The target is the bacterial alkyl hydroperoxide reductase subunit C/thiol specific antioxidant domain-containing protein.

Target sequence: MAFIQDDSEVSARLVEEIDRLVAAHREQGLRGFVVYIAGPEIKDRLERLAAERRLTIPLTYLPKGPDDPALQRYRVDRTVANTVIVYTRKKAVHVATNVTPETFEPIAQAARSIVARRE

Starting minibinder: NNPDKGFNVKLIFAKSEFNLNLMEFAVELADKLVKLGAREIRILIEKKKDGSYILNLKYKDKDGIKKEYTFELKNDSDKYLKKAVEKIIKAVQ

Predicted complex (target, then binder):
């Protein structure tokens, strides 16, 4: 899963990388989604992004906006541009912050590793 | 296939905070619907005061026909939600 702080082109490209990773391993059981750290007012921009980039993974926002208690529960740092979490059975196996398309490979390797272990 | 992917999946937890179990449930439900040809999938989940949930599901099926369903989810446990995905998919087919 990924928490995205801003609605930038770098963020959009990161979302596309996550989408490609999930699509490549969907049949192995890989799932993913993106949460923007924003309230309901971002809805139309997320719908446009998903349509323009032809995304197959869910994009969502926080009903309570940036103050949603979930950010504390998942220890999301609001001072970084993003947080990407690869997890299995509710346990994180890889956590990265300020990820760009150019620094995405460790996330992809972690995701491939967890689906290779599933039987 | 890739040529028909112009869809939005949105999860709204009205009156509630973000819930990972419900999010994973919604992602799995959406994935199975996409495999059936659905697009423009929208999932709204609202927590009721008794601790159960109401799920509103909207999408366009493979023929472009708009579908809307309402389901009740009794709780957000992992075991229950995995069964609920199967029941919902069976019901919409």

All structures and binding changes here are computed predictions, not measurements.

## Mutant 1: F18→V

Taken on its own, F18→V is predicted to disfavor binding strongly. In the starting design, this binder loop phenylalanine lies against the target's F33, V35, L62, A70 and Y74. Valine is probably too short to fill such a broad hydrophobic patch, although the mutant cannot be placed reliably enough to read its contacts. The starting design remains the template, the best design so far and the one on which the next mutation is made.

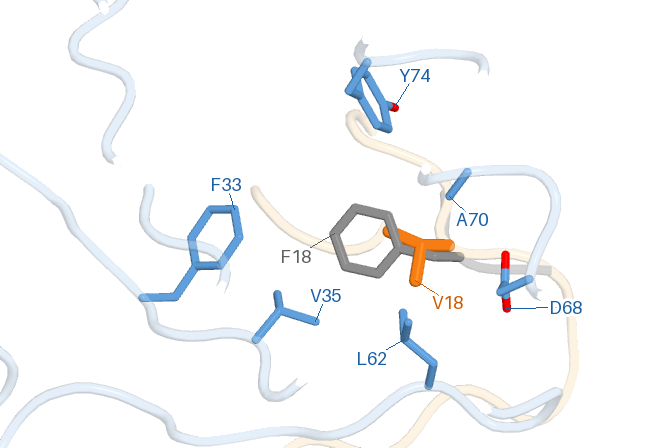
F18→V laid onto the earlier pose, with the old side chain gray, the new one orange and target residues, including F33, V35, L62 and Y74, blue. Each close-up shows one of several predicted models, with close polar atoms joined by dashes; the text counts only contacts that most of the models share.

## Mutant 2: A14→W

For A14→W, the predicted effect on binding is highly favorable. Alanine, on the binder's first strand, makes no lasting contact. Tryptophan rests on the target's P63 and hydrogen-bonds to T60, with a backbone hydrogen bond to Y61 as well. Elsewhere, binder F18 trades target F33 for P63, and binder E17 loses its salt bridge to target R73. The gain plausibly comes from covering surface that alanine cannot reach. This mutant becomes the template.

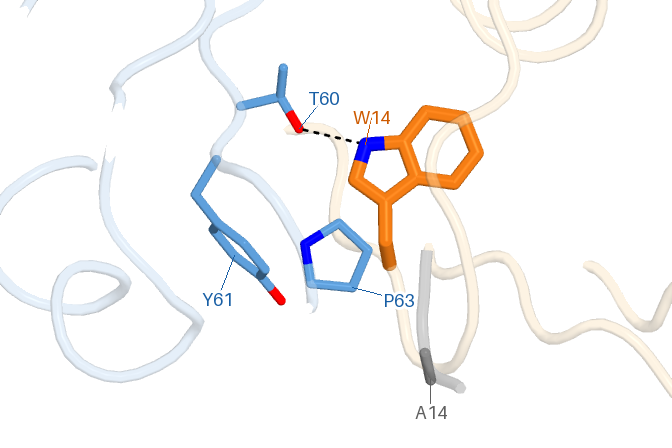
A14→W beside target T60, Y61 and P63, with the old binder laid onto the new pose.

## Mutant 3: V27→F

Predicted binding after V27→F is much weaker. From the binder's first helix, valine nestles among the target's R31, F33 and P58. Phenylalanine keeps R31 and P58 but loses F33, and the nearby salt bridge from binder D31 to target R31 breaks. The ring seems to fit this niche poorly and disturb its neighbors, so the template keeps valine.

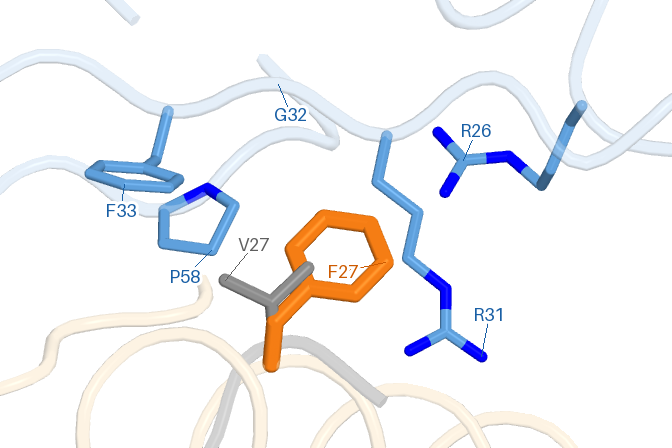
V27→F among target R26, R31, G32, F33 and P58.

## Mutant 4: S16→W

Incorporating S16→W is expected to reduce affinity sharply. This binder loop serine only grazes the target's P63 and K64, and tryptophan does no more than brush P63. Meanwhile, binder L11 comes off target L46 and binder F18 off target P63. The added bulk may unsettle the loop while burying little in return, and it is not carried forward.

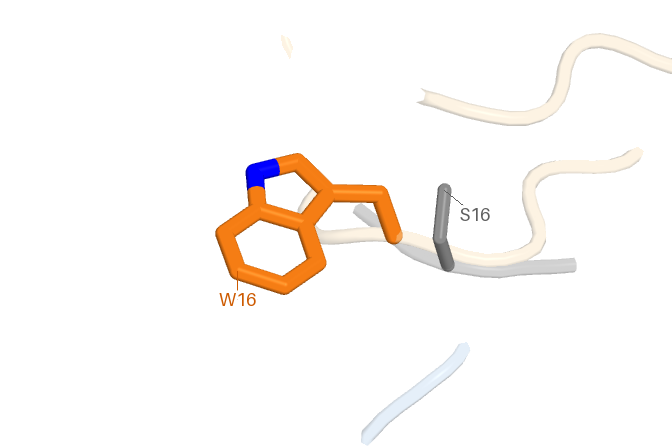
S16→W, with no target residue near enough to be drawn.

## Mutant 5: W14→F

By itself, W14→F appears binding-neutral in the prediction. Phenylalanine still lies on the target's P63 but gives up the hydrogen bonds to T60 and Y61. That suggests the main value of this strand position is an aromatic face against the proline, with the hydrogen bonds largely dispensable. The template retains tryptophan.

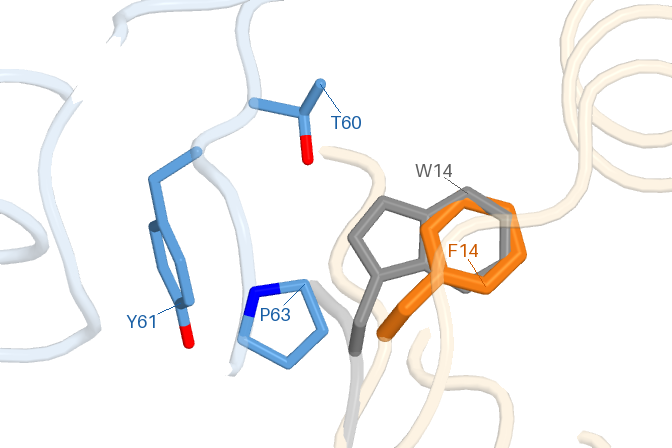
W14→F next to target T60, Y61 and P63.

## Mutant 6: K10→D

The computed effect of K10→D is unfavorable. This first-strand lysine runs along the target's T56, I57 and P58 and hydrogen-bonds to the T56 backbone, though it sits close to the positive charge of target R26. Aspartate keeps only the P58 contact and the main-chain pairing with target L59. Lysine's reach seems to be worth more than relief from the repulsion, and K10 stays.

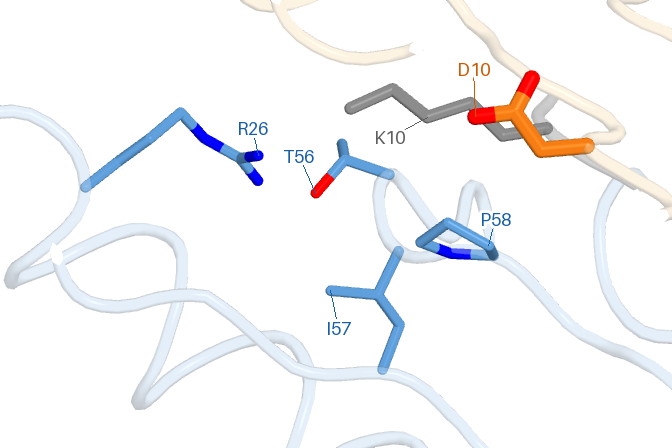
K10→D with target R26, T56, I57 and P58.

## Mutant 7: W14→Y

Modelled binding after W14→Y is weaker. Tyrosine holds none of tryptophan's contacts with the target's T60, Y61 and P63, and the binder shifts, losing the hydrogen bond from its K10 to target T56. Since phenylalanine is tolerated here, the extra hydroxyl may be hard to accommodate; an aromatic ring is evidently no guarantee. The template is unchanged.

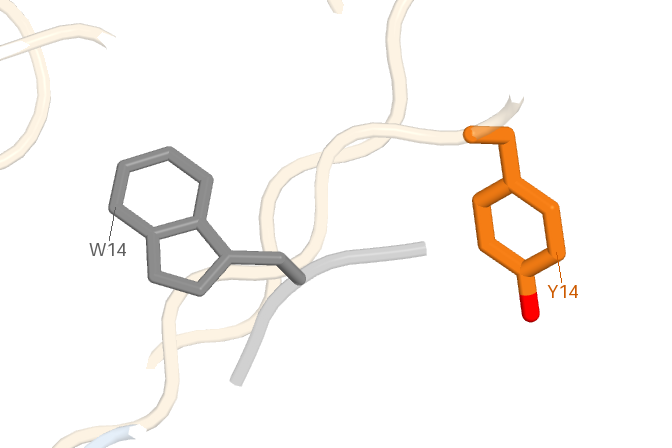
W14→Y with the old binder laid onto the new pose and no target residue close enough to show.

## Mutant 8: D78→E

Introducing D78→E is predicted to leave affinity about the same. Aspartate, on the binder's second helix, forms a salt bridge with the target's K90, whereas the longer glutamate hardly meets that lysine. This ion pair therefore seems to contribute little. The template keeps D78.

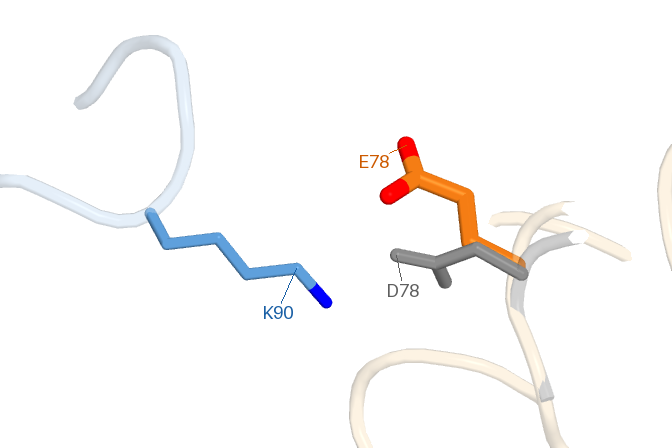
D78→E near target K90.

## Mutant 9: F13→E

Taken alone, F13→E is predicted to favor binding. Phenylalanine on the binder's first strand leans against the target's K43 and Y61. Glutamate preserves that packing while adding a salt bridge to K43 and a hydrogen bond to Y61. Both partners have polar tips, which likely explains why a carboxylate suits them better than a plain ring. E13 joins W14 in the template.

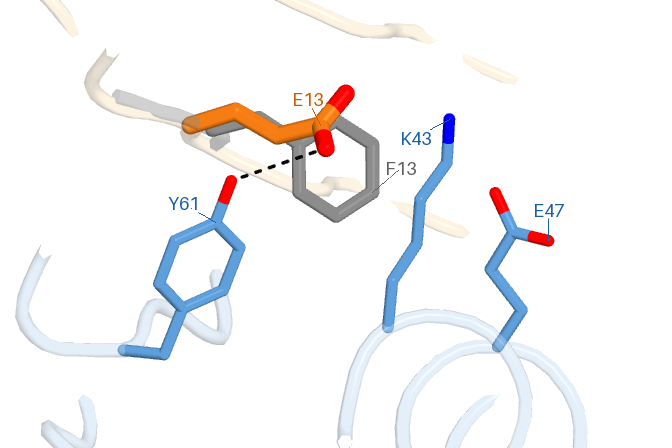
F13→E alongside target K43, E47 and Y61.

## Mutant 10: V27→I

For V27→I, the prediction is strongly unfavorable. Isoleucine touches the same target residues as valine, R31, F33 and P58, and only modest changes appear elsewhere, such as binder K10 no longer lying against target T56. The contacts do not explain so large a penalty for an extra methyl group, though a tight fit is one possibility. Valine stays.

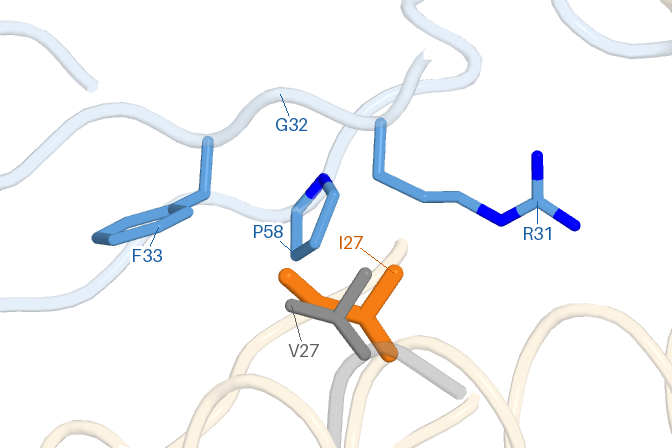
V27→I against target R31, G32, F33 and P58.

## Mutant 11: D31→T

Binding after D31→T is computed to be weaker. From the binder's first helix, aspartate forms salt bridges with the target's R26 and R31. Threonine still touches R26 but has no charge to offer either arginine. This basic patch appears to want an acidic partner, and the template holds on to D31.

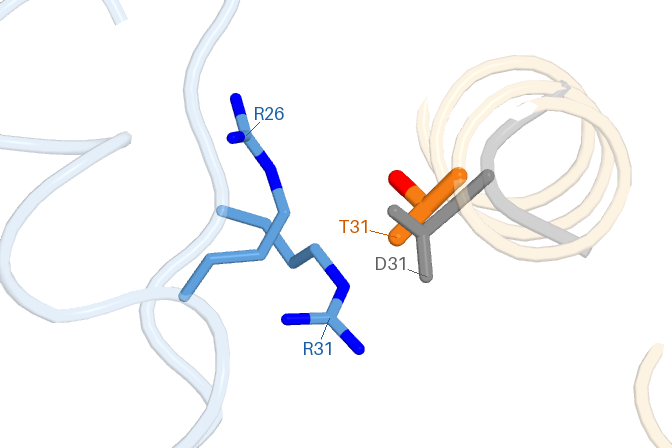
D31→T facing target R26 and R31.

## Mutant 12: V9→H

Incorporating V9→H is not expected to alter affinity appreciably. Valine, in the loop before the binder's first strand, sits against E47, A50 and A51 on a target helix. Histidine retains only A50, while binder E24 gains a salt bridge to target K90. Either the lost packing matters little or the gain offsets it. The mutation is not kept.

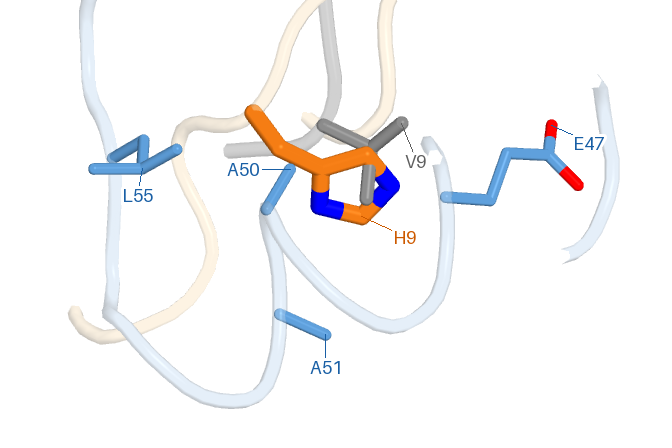
V9→H by target E47, A50, A51 and L55.

## Mutant 13: E24→A

On its own, E24→A is predicted to disfavor binding. This first-helix glutamate lies along the target's Y87 and hydrogen-bonds to it, while alanine makes no persistent contact. Salt bridges farther along the helix also go, from binder E28 to target R31 and from binder D31 to target R26. Glutamate may thus help seat this whole stretch of helix, and it remains in the template.

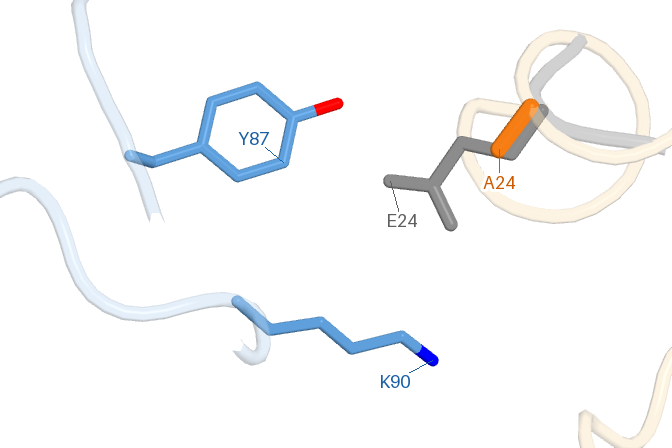
E24→A with target Y87 and K90.

## Mutant 14: R42→K

R42→K has essentially no effect on predicted binding. On the binder's second strand, arginine and lysine each form a salt bridge with the target's E47. Some contacts change elsewhere, but either long, positive side chain seems to serve here. The template keeps arginine.

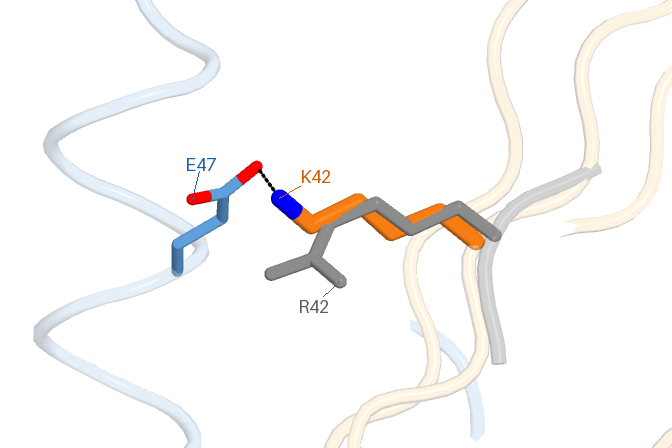
R42→K opposite target E47.

## Mutant 15: M23→N

Predicted binding after M23→N is weaker. Methionine extends from the binder's first helix to the target's F33 and T60, whereas asparagine reaches only F33. A short polar amide is probably a poor substitute for a flexible hydrophobic chain beside that ring. M23 is retained.

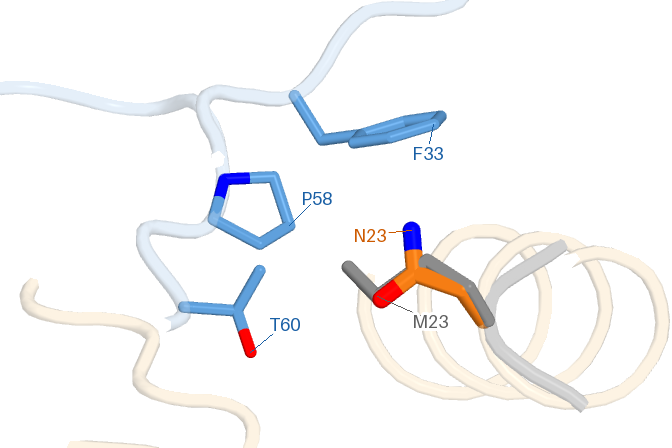
M23→N near target F33, P58 and T60.

## Mutant 16: V27→W

Introducing V27→W is expected to reduce affinity. Tryptophan keeps the target's R31 and P58 and adds a hydrogen bond to the G32 backbone, but it loses F33, and binder D31 loses its salt bridge to target R31. The new hydrogen bond may soften the loss, since the penalty is milder than for phenylalanine or isoleucine. Size alone does not rank these substitutions, but all fall short of valine, which stays.

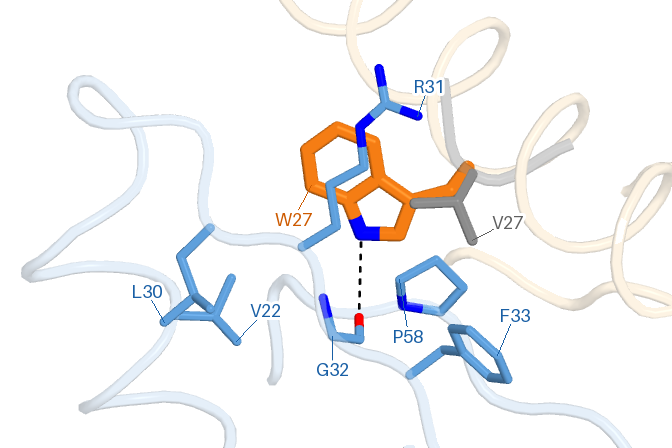
V27→W among target V22, L30, R31, G32, F33 and P58.

## Mutant 17: E24→D

Taken by itself, E24→D appears to disfavor binding in the prediction. Aspartate keeps both the packing and the hydrogen bond with the target's Y87, so the direct contacts do not account for the drop. As with alanine, however, binder E28 loses its salt bridge to target R31. Glutamate's length may let the helix engage both sites at once, and the template keeps it.

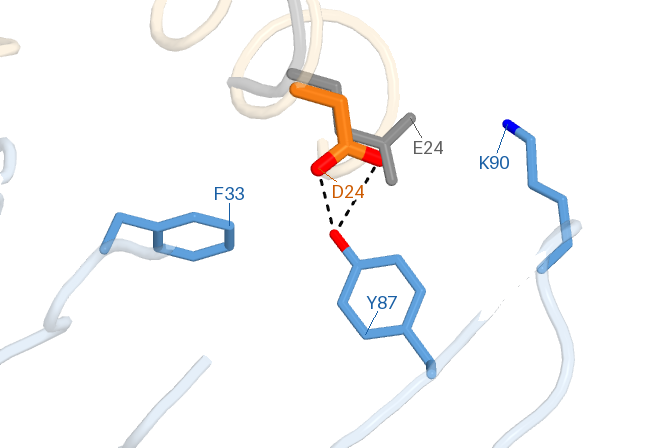
E24→D beside target F33, Y87 and K90.

## Mutant 18: L20→M

The computed effect of L20→M is roughly neutral. Near the start of the binder's first helix, both side chains rest against the target's M1, F33 and Y74. A backbone hydrogen bond to Y74 disappears, and binder E24 picks up a salt bridge to target K90. Hydrophobic coverage seems to matter more here than exact shape. Leucine remains.

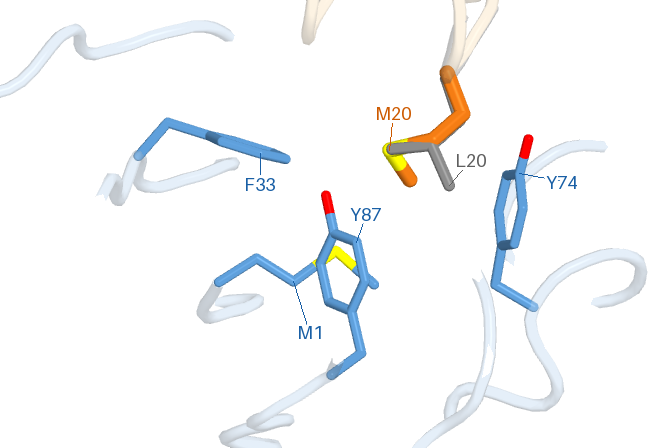
L20→M against target M1, F33, Y74 and Y87.

## Mutant 19: F7→E

Binding after F7→E is predicted to be stronger. Phenylalanine in the binder's N-terminal loop leans on the target's R54, while glutamate has no stable partner. Binder E24 gains its salt bridge to target K90, but that also appears in neutral and weaker mutants, so the contacts leave the improvement unexplained. A loose attraction to R54 is conceivable. E7 is carried forward.

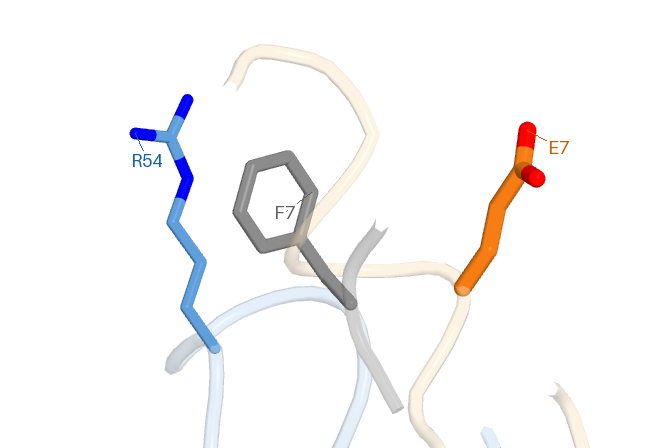
F7→E near target R54.

## The resulting design

The best design overall carries F7→E + F13→E + A14→W. Its modelled interface is confident, and its predicted binding is far better than that of the start.

Final sequence: NNPDKGENVKLIEWKSEFNLNLMEFAVELADKLVKLGAREIRILIEKKKDGSYILNLKYKDKDGIKKEYTFELKNDSDKYLKKAVEKIIKAVQ

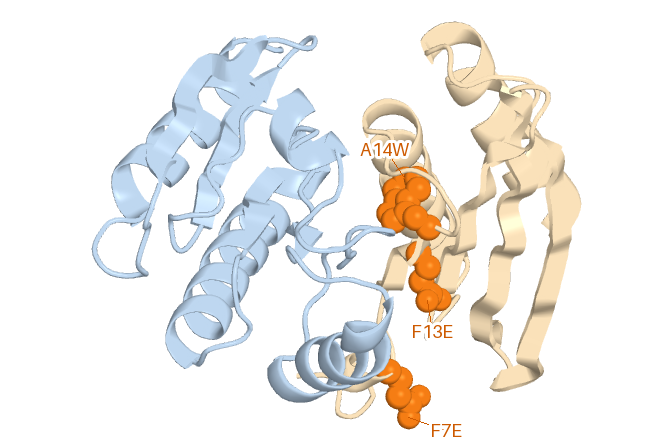
The whole final complex, with the target pale blue, the binder pale orange and the side chains that differ from the start as orange spheres.

## What this target wants

The predictions favor a binder strand that pairs its backbone with the target's L59 and presents well-matched side chains: a long lysine at 10 along target T56 and P58, glutamate at 13 for target K43 and Y61, and tryptophan or phenylalanine at 14 over target P63. They also favor hydrophobic coverage, with the binder's F18 on the patch around target V35 and Y74, and leucine or methionine at 20, methionine at 23 and valine at 27 around target F33. Acidic helix residues complete the fit, with binder E24 reaching target Y87 and binder D31 facing the target's arginines.

Binder positions 9, 42 and 78 tolerate the substitutions tried, and position 7 prefers glutamate to phenylalanine without a clear structural reason. The predictions argue against enlarging the binder's V27, putting tryptophan at 16 or tyrosine at 14, removing the charge at 31, or using the shorter side chains tried at 10, 18, 23 and 24.